# Reading a nanobody interface on a pyrin domain

The surface covered by this nanobody lies along neighboring helices of a pyrin domain-containing protein from Pomacentridae, the damselfish family. It combines a hydrophobic patch with many charged side chains, mostly basic, and has an acidic loop at one edge.

Target sequence: MTTPKEILLRTLEELGKEEFDKFKWYLNQEGVLEDFKSIPKSRLEDANRVNTVDQMVQINGTTNAIKVTEKVLMKMNKIELVRKISRTIKECTGK

Starting nanobody: QVQLQESGGGLVQAGDSLRLSCAASGRTSDILEIGWFRQAPGKEREFVAGIYWYGDNTHYADFVKGRFTISRDNVKNTVYLQMNSLKPEDTAVYYCAAGLLGEDNFDDDGDFYWGQGTQVTVSS

Backbone model:
Amino acid sequence: MTTPKEILLRTLEELGKEEFDKFKWYLNQEGVLEDFKSIPKSRLEDANRVNTVDQMVQINGTTNAIKVTEKVLMKMNKIELVRKISRTIKECTGK
Amino acid sequence: QVQLQESGGGLVQAGDSLRLSCAASGRTSDILEIGWFRQAPGKEREFVAGIYWYGDNTHYADFVKGRFTISRDNVKNTVYLQMNSLKPEDTAVYYCAAGLLGEDNFDDDGDFYWGQGTQVTVSS
């Protein structure tokens, strides 16, 4: 069974360097999602994709990490990744 | 939770246009996408169109491509379905539905939040 962290990691691995940097920029922005805590820049500026997933889950919890990822990817026009996350979550919870 | 209210249904003639509205309230920040489904008497409910809540990405069922347009007014938290060139075959109850962040989208079977439905009847 794929874990939530593995789903998020595979998602971030689909982003190129510039896209991943923009994704981290969004994580530092206040007000991305009302329940979402921003992640301080110092935790993100040198973070690789694994570190970033760990930070998202540590600071916001697993459910909010998934929600934030989907919201940021929608803002970045990465709809195919959003759909992939949703399918994977359904497969893991509906089976 | 999220509440959805449809409006704008009615009786029109073939070839006419009609605009449906779906007003969202409650925890709208949790919405991933809003869409329209329809159900004709004796038929299964079917997807019509969807729009992602953040950004401007839309998608449509093949049978309505080119005739229907989905859009969103972010100030009113309302999603519209503009239906042009209506045919008698479009007669159905139209439902709006919300898929939530971290759950399901309209491409997969899942639990959605549903409106009450609005009747569209297209006479020849």
């Amino acid at each position: 069974m794929t874990t939530p962290k593995e789903i998020l990691l595979r998602t971030l691995e689909e982003l190129g360097k510039e896209e991943f940097d923009k994704f981290k920029w969004y994580l530092n922005q206040e007000g991305v999602l009302e329940d979402f805590k921003s992640i301080p820049k110092s935790r993100l500026e040198d973070a690789n994709r694994v570190n970033t997933v760990d930070q998202m889950v540590q600071i916001n919890g697993t459910t909010n990490a998934i929600k934030v990822t989907e919201k940021v990817l929608m803002k970045m026009n990465k709809i195919e990744l959003v759909r992939k996350i949703s399918r994977t979550i359904k497969e893991c919870t509906g089976k | 939770q999220v509440q959805l209210q449809e409006s704008g249904g009615g009786l029109v003639q073939a070839g006419d246009s009609l605009r449906l509205s779906c007003a969202a309230s409650g925890r709208t920040s949790d919405i991933l996408e809003i869409g329209w489904f329809r159900q004709a008497p004796g038929k299964e409910r079917e997807f019509v169109a969807g729009i992602y809540w953040y950004g401007d990405n839309t998608h449509y069922a093949d049978f309505v491509k080119g005739r229907f347009t989905i859009s969103r007014d972010n100030v009113k938290n309302t999603v519209y379905l503009q239906m042009n060139s209506l045919k008698p075959e479009d007669t159905a109850v139209y439902y709006c539905a919300a898929g939530l962040l971290g759950e399901d989208n309209f491409d997969d079977d899942g639990d959605f939040y549903w409106g009450q439905g609005t009747q569209v009847t297209v006479s020849s």

All structures here are models, and computation, not experiment, decides whether a mutation strengthens, weakens or maintains binding. Residues are numbered sequentially along each chain, without an antibody numbering scheme.

In the starting model, binder L32 in CDR1 and Y52, Y54 and N57 in CDR2 gather around target M74, I79 and V82. CDR3 reaches from target K67 and E70 across to R83 and K90. Each round mutates the best design so far and is compared with it.

## Round 1: G102E and D108E

Both mutations are in CDR3. Binder G102 hydrogen-bonds through its backbone to target E70, while binder D108 rests against target K90.

The pair is computed to be strongly unfavorable, and the starting design stays. No reliable binding pose emerges. A glutamate at 102 could crowd and repel target E70, although the two mutations cannot be judged separately.

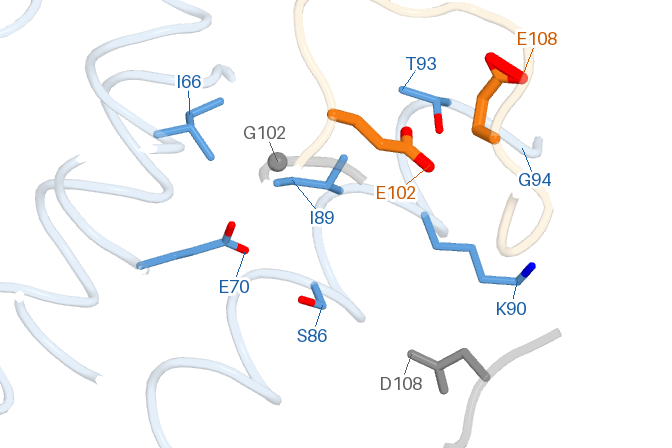
G102E and D108E are overlaid on the earlier pose near target E70 and K90, with old side chains gray, new ones orange and target residues blue. Here and below, any dashes link polar atoms that lie close in one sampled model; the text goes by what most predictions agree on, which may be fewer bonds.

## Round 2: Y54R

The ring of binder Y54, in CDR2, lies against target K71 and M74.

Arginine here is computed to be very unfavorable and is discarded. The model cannot place the nanobody with confidence. A ring suits methionine and the hydrocarbon stem of lysine, whereas arginine probably packs less well and brings positive charge to an already basic spot.

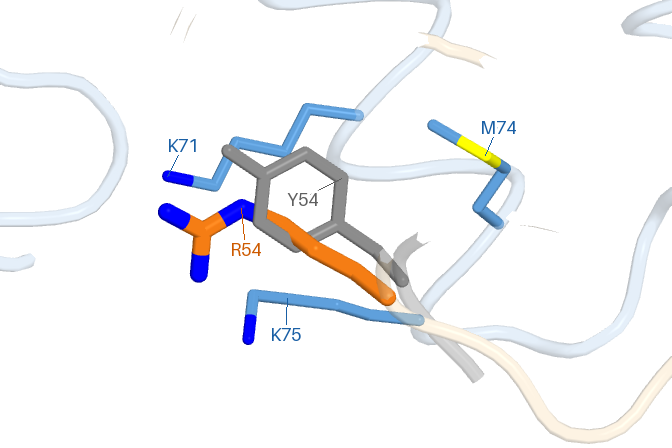
Y54R is superimposed on the earlier pose beside target K71, M74 and K75.

## Round 3: E103N

Binder E103, in CDR3, only grazes target S86.

The mutation is computed to be unfavorable, so glutamate stays. N103 brushes target I89 and K90 instead. Such faint contacts explain little, though losing a negative charge near a basic helix may matter.

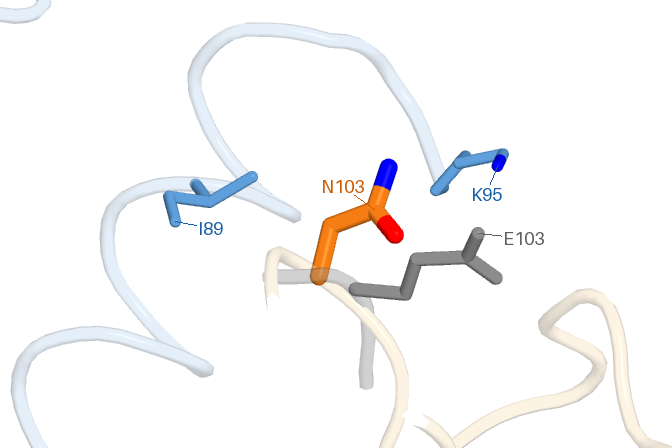
E103N is shown with target I89 and K95.

## Round 4: G102D

This round changes only binder G102, whose backbone bonds to target E70.

The computed effect is strongly unfavorable, and glycine is retained. With no dependable pose to inspect, we can only infer the cause: a close backbone approach may leave no room for a side chain, especially one sharing the charge of E70. This position alone could account for round 1.

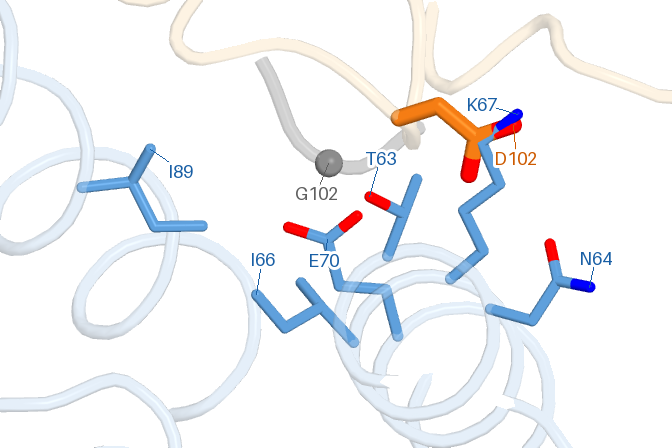
G102D is laid onto the earlier pose near target I66, K67 and E70.

## Round 5: D104I, N105F, D108S and D109T

In CDR3, binder D104 lightly touches target S86 and K90, and N105 lightly touches R83 and S86. Binder D108 lies against target K90, while D109 has no stable partner.

Together these mutations are computed to be highly unfavorable, and none is kept. The complex has no trustworthy pose. Removing three acids opposite a basic helix while adding hydrophobic bulk is a plausible cause, but no single mutation can be blamed.

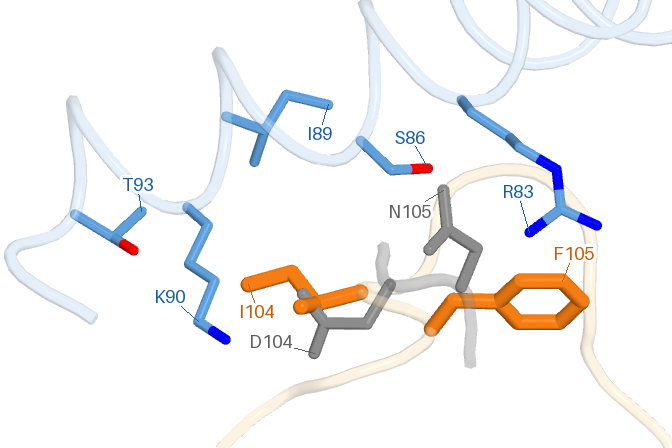
D104I and N105F appear with target R83, S86 and K90.

## Round 6: L32P

Binder L32, in CDR1, packs against target M74 and V82.

Proline is computed to be sharply unfavorable, leaving the starting design in place. No convincing pose is found. Proline lacks leucine's reach and restricts the backbone, so it may both uncover the hydrophobic patch and distort the loop.

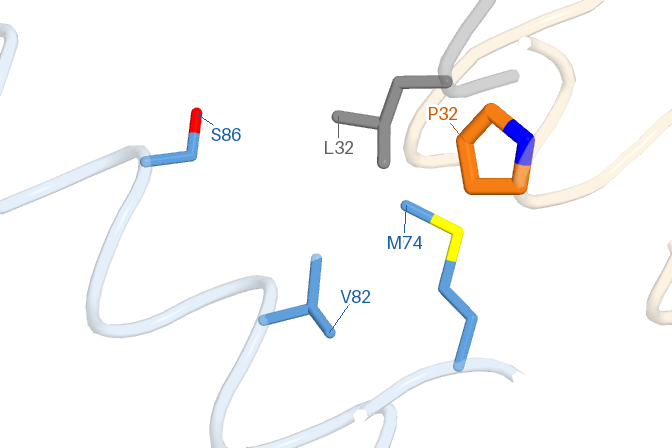
L32P is drawn with target M74, V82 and S86.

## Round 7: D104G

Binder D104 sits at the margin of the interface, just touching target S86 and K90.

Removing its side chain is computed to be favorable, and this variant becomes the best design so far. G104 merely skims target S86, so its own contacts do not explain the gain. Glycine may let CDR3 settle more comfortably. In the new model, binder S29 and Y54 engage the target's acidic loop, and binder D107 pairs with target R87 instead of R83.

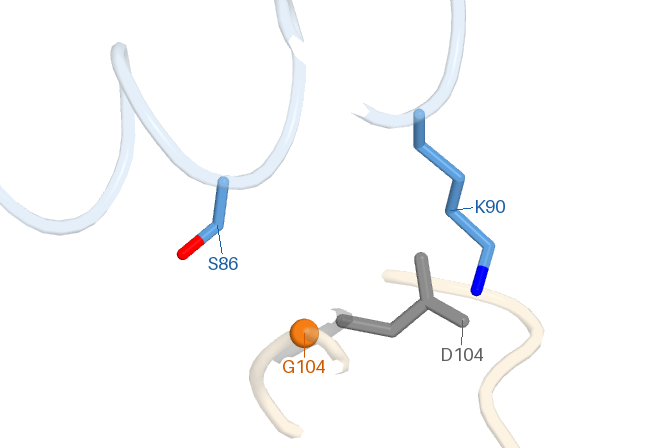
D104G is shown beside target S86 and K90.

## Round 8: L32N

In the best design so far, binder L32 packs against target M74.

Asparagine is computed to be unfavorable and is not carried forward. It makes only glancing contact with target M74, V82 and S86. Binder S29 also loses its contacts with target E34 and K71, and binder L101 slips off K71. A short polar side chain seems unable to cover the methionine properly.

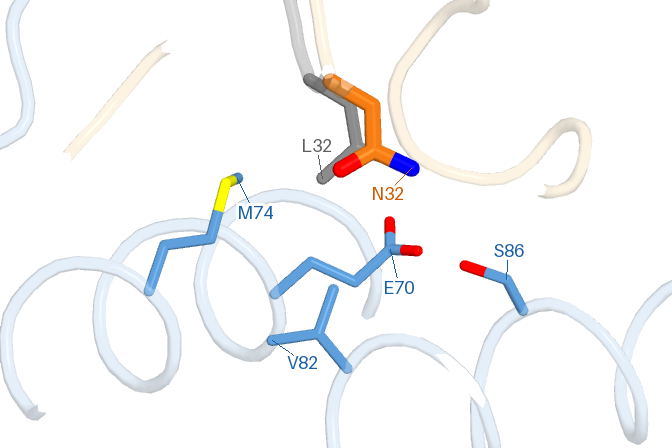
L32N appears among target E70, M74, V82 and S86.

## Round 9: Y52F, D56G, N105L and F112G

Binder Y52 packs against target M74 and I79, and binder N105 grazes target R83 and S86. Binder D56 and F112 make no lasting contact.

This combination is computed to be unfavorable and is set aside. F52 keeps the ring's packing and adds target R83, L105 packs against R83 and S86, and binder L32 regains target V82. Both new glycines remain without partners. However, binder S29 loses target E34 and K71, and binder Y54 loses its hydrogen bond to E34. Losses at that edge may outweigh the added packing.

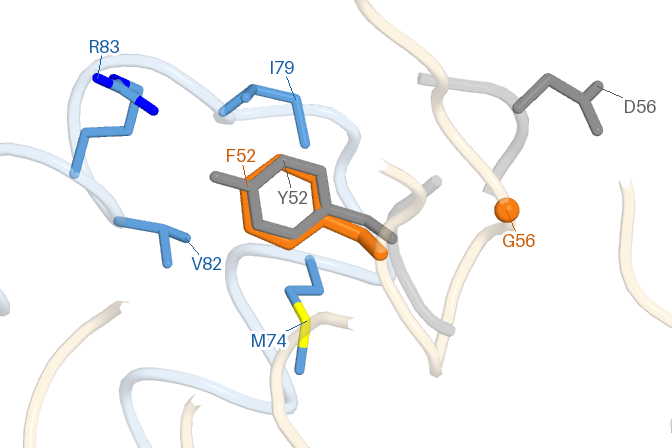
Y52F and D56G are shown with target M74, I79, V82 and R83.

## Round 10: L32I and Y54W

Binder L32 contacts target M74. Binder Y54 packs against target K71, M74 and K75 and hydrogen-bonds to E34.

Computation rates the pair unfavorable, so neither mutation stays. I32 still touches M74, but W54 retains only K71. Elsewhere, binder D30 pairs with target K67 and binder F106 moves onto M74 and I79, while binder N57 leaves I79 and binder D109 loses a backbone bond to K90. The larger ring may fit poorly and shift the nanobody, though isoleucine could contribute.

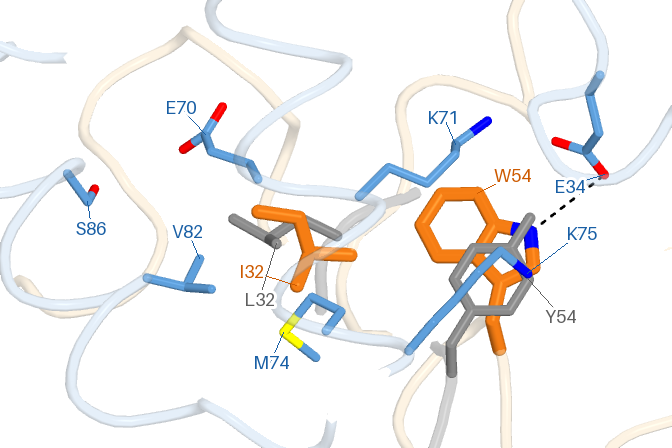
Y54W and L32I are drawn with target E34, K71, M74, K75 and V82.

## Round 11: Y52F, L101G, G102L and D107L

Binder Y52 covers target M74 and I79, and L101 lies along target K67, E70 and K71. Binder G102 makes its backbone bond to target E70, and D107 forms a salt bridge with target R87.

The set is computed to be strongly unfavorable and is dropped. No reliable pose remains. Stripping away leucine's packing, adding bulk at 102 and removing a salt bridge could each dislodge CDR3.

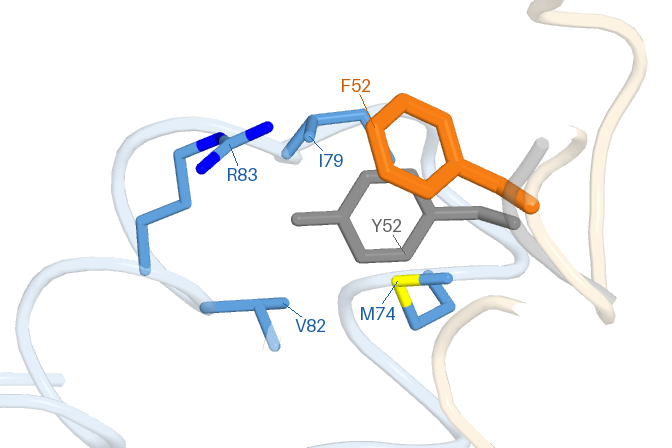
Y52F is shown near target M74, I79, V82 and R83.

## Round 12: H59D, L101Y, G102K and D107E

Binder H59, in CDR2, brushes target R83. As before, binder L101 lies along target K67, E70 and K71, G102 bonds to E70, and D107 pairs with R87.

Here the computed result is very unfavorable, and the best design so far stands. The binding pose is uncertain. Lysine at 102 might be expected to attract target E70, so the result fits a need for space at that position, although the accompanying mutations prevent a firm conclusion.

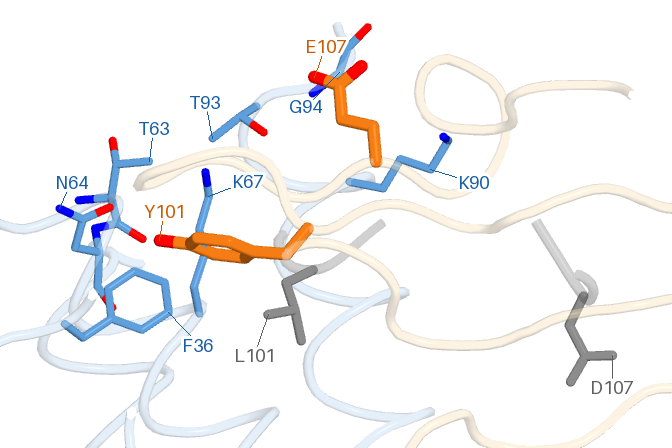
L101Y and D107E are overlaid on the earlier pose near target F36, K67 and K90.

## Round 13: S29D and L32P

Binder S29, in CDR1, touches target E34, hydrogen-bonds to D35 and bonds through its backbone to K71. Binder L32 rests on target M74.

These mutations are computed to be markedly unfavorable, and both are discarded. The model finds no credible pose. Aspartate could repel the acidic loop, but L32P alone has a similar effect in round 6, so we learn little about position 29.

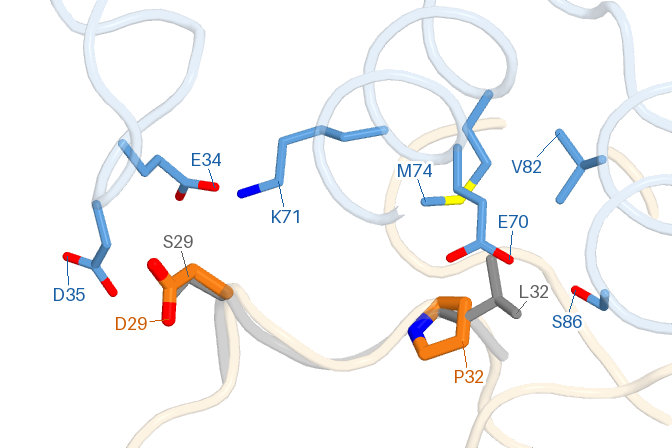
S29D and L32P are superimposed on the earlier pose beside target E34, D35, K71 and M74.

## Round 14: L32K and F106L

Binder L32 packs against target M74, while binder F106, in CDR3, has no persistent contact.

The pair is computed to be favorable and joins D104G in the best design so far. K32 packs against target M74 and V82, forms a salt bridge with E70 and hydrogen-bonds to S86. L106 remains unengaged. New hydrogen bonds also link binder D56 to target N77, binder E103 to S86 and binder N105 to R83.

Lysine plausibly does two jobs: its hydrocarbon stem stands in for leucine, and its charged tip reaches polar partners that the shorter asparagine cannot bond to. Still, F106L may contribute by reshaping CDR3.

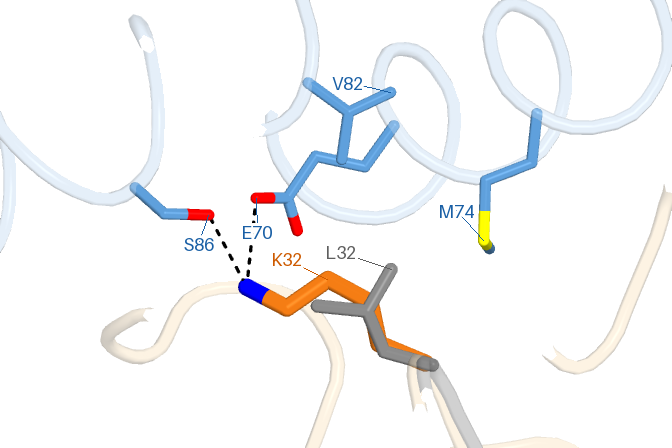
L32K is shown among target E70, M74, V82 and S86.

## Round 15: D109E

Binder D109 hydrogen-bonds through its backbone to target K90.

The mutation is computed to be roughly neutral, and aspartate is kept. E109 makes the same bond, although binder K32 loses contact with target V82. A backbone interaction probably depends little on the length of the acidic side chain.

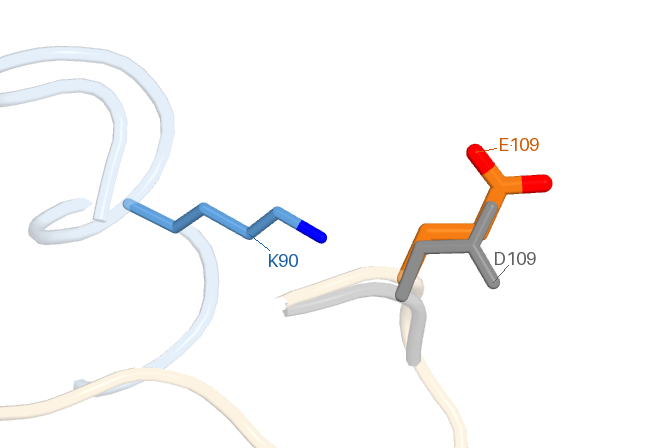
D109E is drawn beside target K90.

## Round 16: K32L, Y54F, G102L and E103I

Binder K32 engages target E70, M74, V82 and S86. Binder Y54 bonds to target E34 and packs against K71, M74 and K75. The backbones of binder G102 and E103 bond to target E70 and S86, respectively.

This more hydrophobic set is computed to be strongly unfavorable and is not adopted. It yields no dependable pose. Several polar groups disappear at once, and position 102 again gains a side chain, so the likely causes overlap.

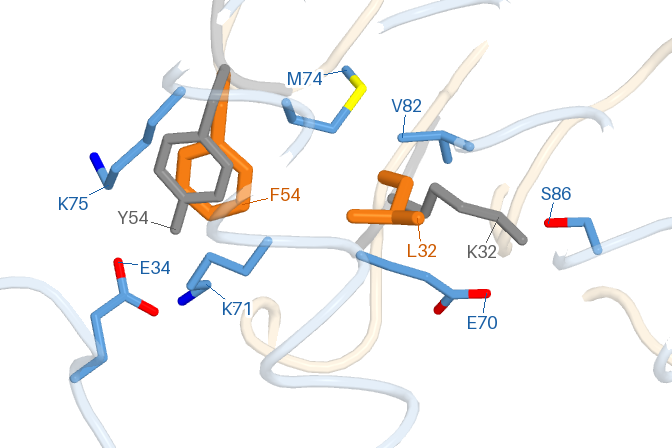
K32L and Y54F appear with target E34, E70, K71, M74 and S86.

## Round 17: N57A, G99V, N105P and F112G

Binder N57 hydrogen-bonds to target N77 and packs against I79. Binder N105 lies against target R83 and bonds to its backbone. Binder G99 and F112, in CDR3, have no steady partners.

In combination they are computed to be favorable, and all four enter the best design so far. A57 keeps the I79 contact, P105 packs against target S86 and K90, and V99 and G112 stay off the target. Binder D107 gains a salt bridge with K90, and binder K32 now also packs against E70.

There are apparent costs: binder D30 approaches the like-charged target D35, and hydrogen bonds from binder S29, Y54 and D56 to target K71, E34 and N77 disappear. Proline and valine may hold CDR3 in a suitable shape, but no mutation can be credited individually.

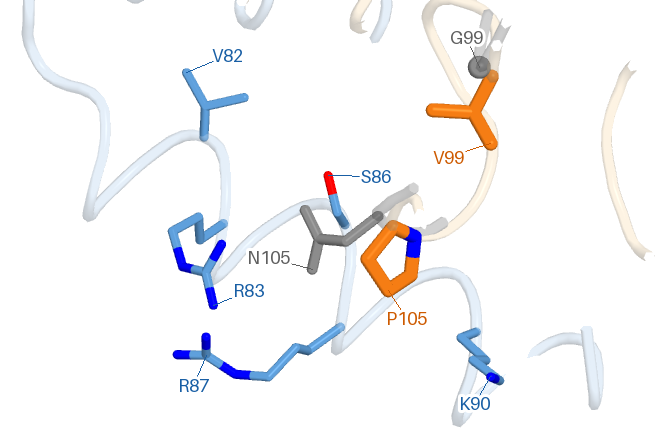
N105P and G99V are shown with target R83, S86, R87 and K90.

## Round 18: K32L, A57N, V99G and G104D

These mutations restore four starting residues. Binder K32 contacts target E70, M74 and S86, and A57 touches I79. Binder V99 has no steady contact, while G104 skims target S86, I89, K90 and K95.

The reversal is computed to be strongly unfavorable, so the round 17 design stays. L32 packs against M74 and V82 but lacks lysine's polar bonds. N57 regains N77 and keeps I79, G99 has no partner, and D104 grazes K90 and K95. Binder D30 also moves away from target D35. Those recoveries evidently do not compensate, which is consistent with the value of K32 and G104 suggested earlier.

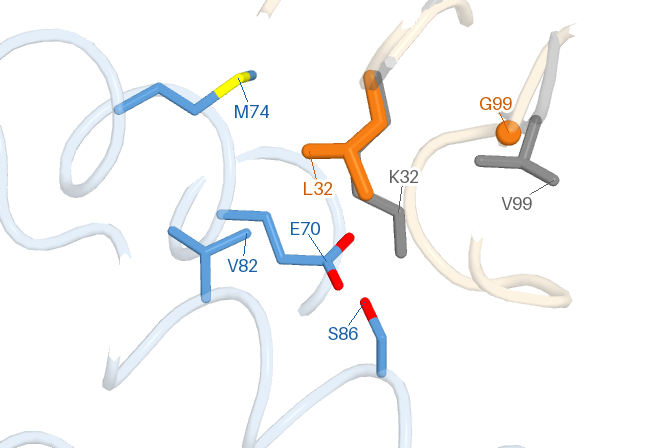
K32L and V99G are drawn with target E70, M74, V82 and S86.

## The resulting design

The best design overall comes from round 17 and carries L32K, N57A, G99V, D104G, N105P, F106L and F112G. It is predicted to bind far better than the starting nanobody, with a confidently modelled interface.

Final nanobody: QVQLQESGGGLVQAGDSLRLSCAASGRTSDIKEIGWFRQAPGKEREFVAGIYWYGDATHYADFVKGRFTISRDNVKNTVYLQMNSLKPEDTAVYYCAAVLLGEGPLDDDGDGYWGQGTQVTVSS

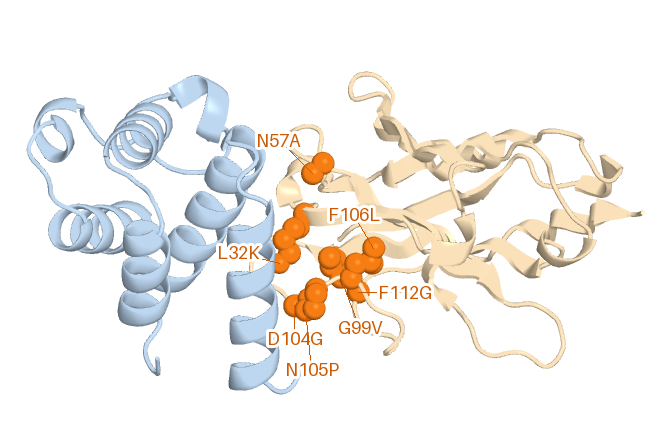
The final complex shows the target in pale blue and the binder in pale orange, with side chains that differ from the start as orange spheres.

## What this target wants from a binder

The predictions favor covering target M74 and I79 with the rings of binder Y52 and Y54, with A57 alongside. At binder position 32 they favor lysine, long enough to pack against M74 while reaching E70 and S86. In CDR3, the preferred design places L101 against target K67 and K71 and keeps G102 for a close backbone approach to E70. Every variant that replaces this glycine is computed to be strongly unfavorable.

Farther along CDR3, the predictions favor retaining E103 and using glycine at 104. The final model has P105 against target S86 and K90, with acidic D107 and D109 pairing with K90 and D111 touching K95. At the opposite edge, binder R27 pairs with target D35. Support for P105 comes only from a group of mutations, and R27 and D111 are never varied.

The predictions argue against a side chain at binder position 102, proline or asparagine at 32, and arginine at 54. They also suggest caution with tryptophan at 54 and with trading several polar CDR3 residues for hydrophobic ones at once.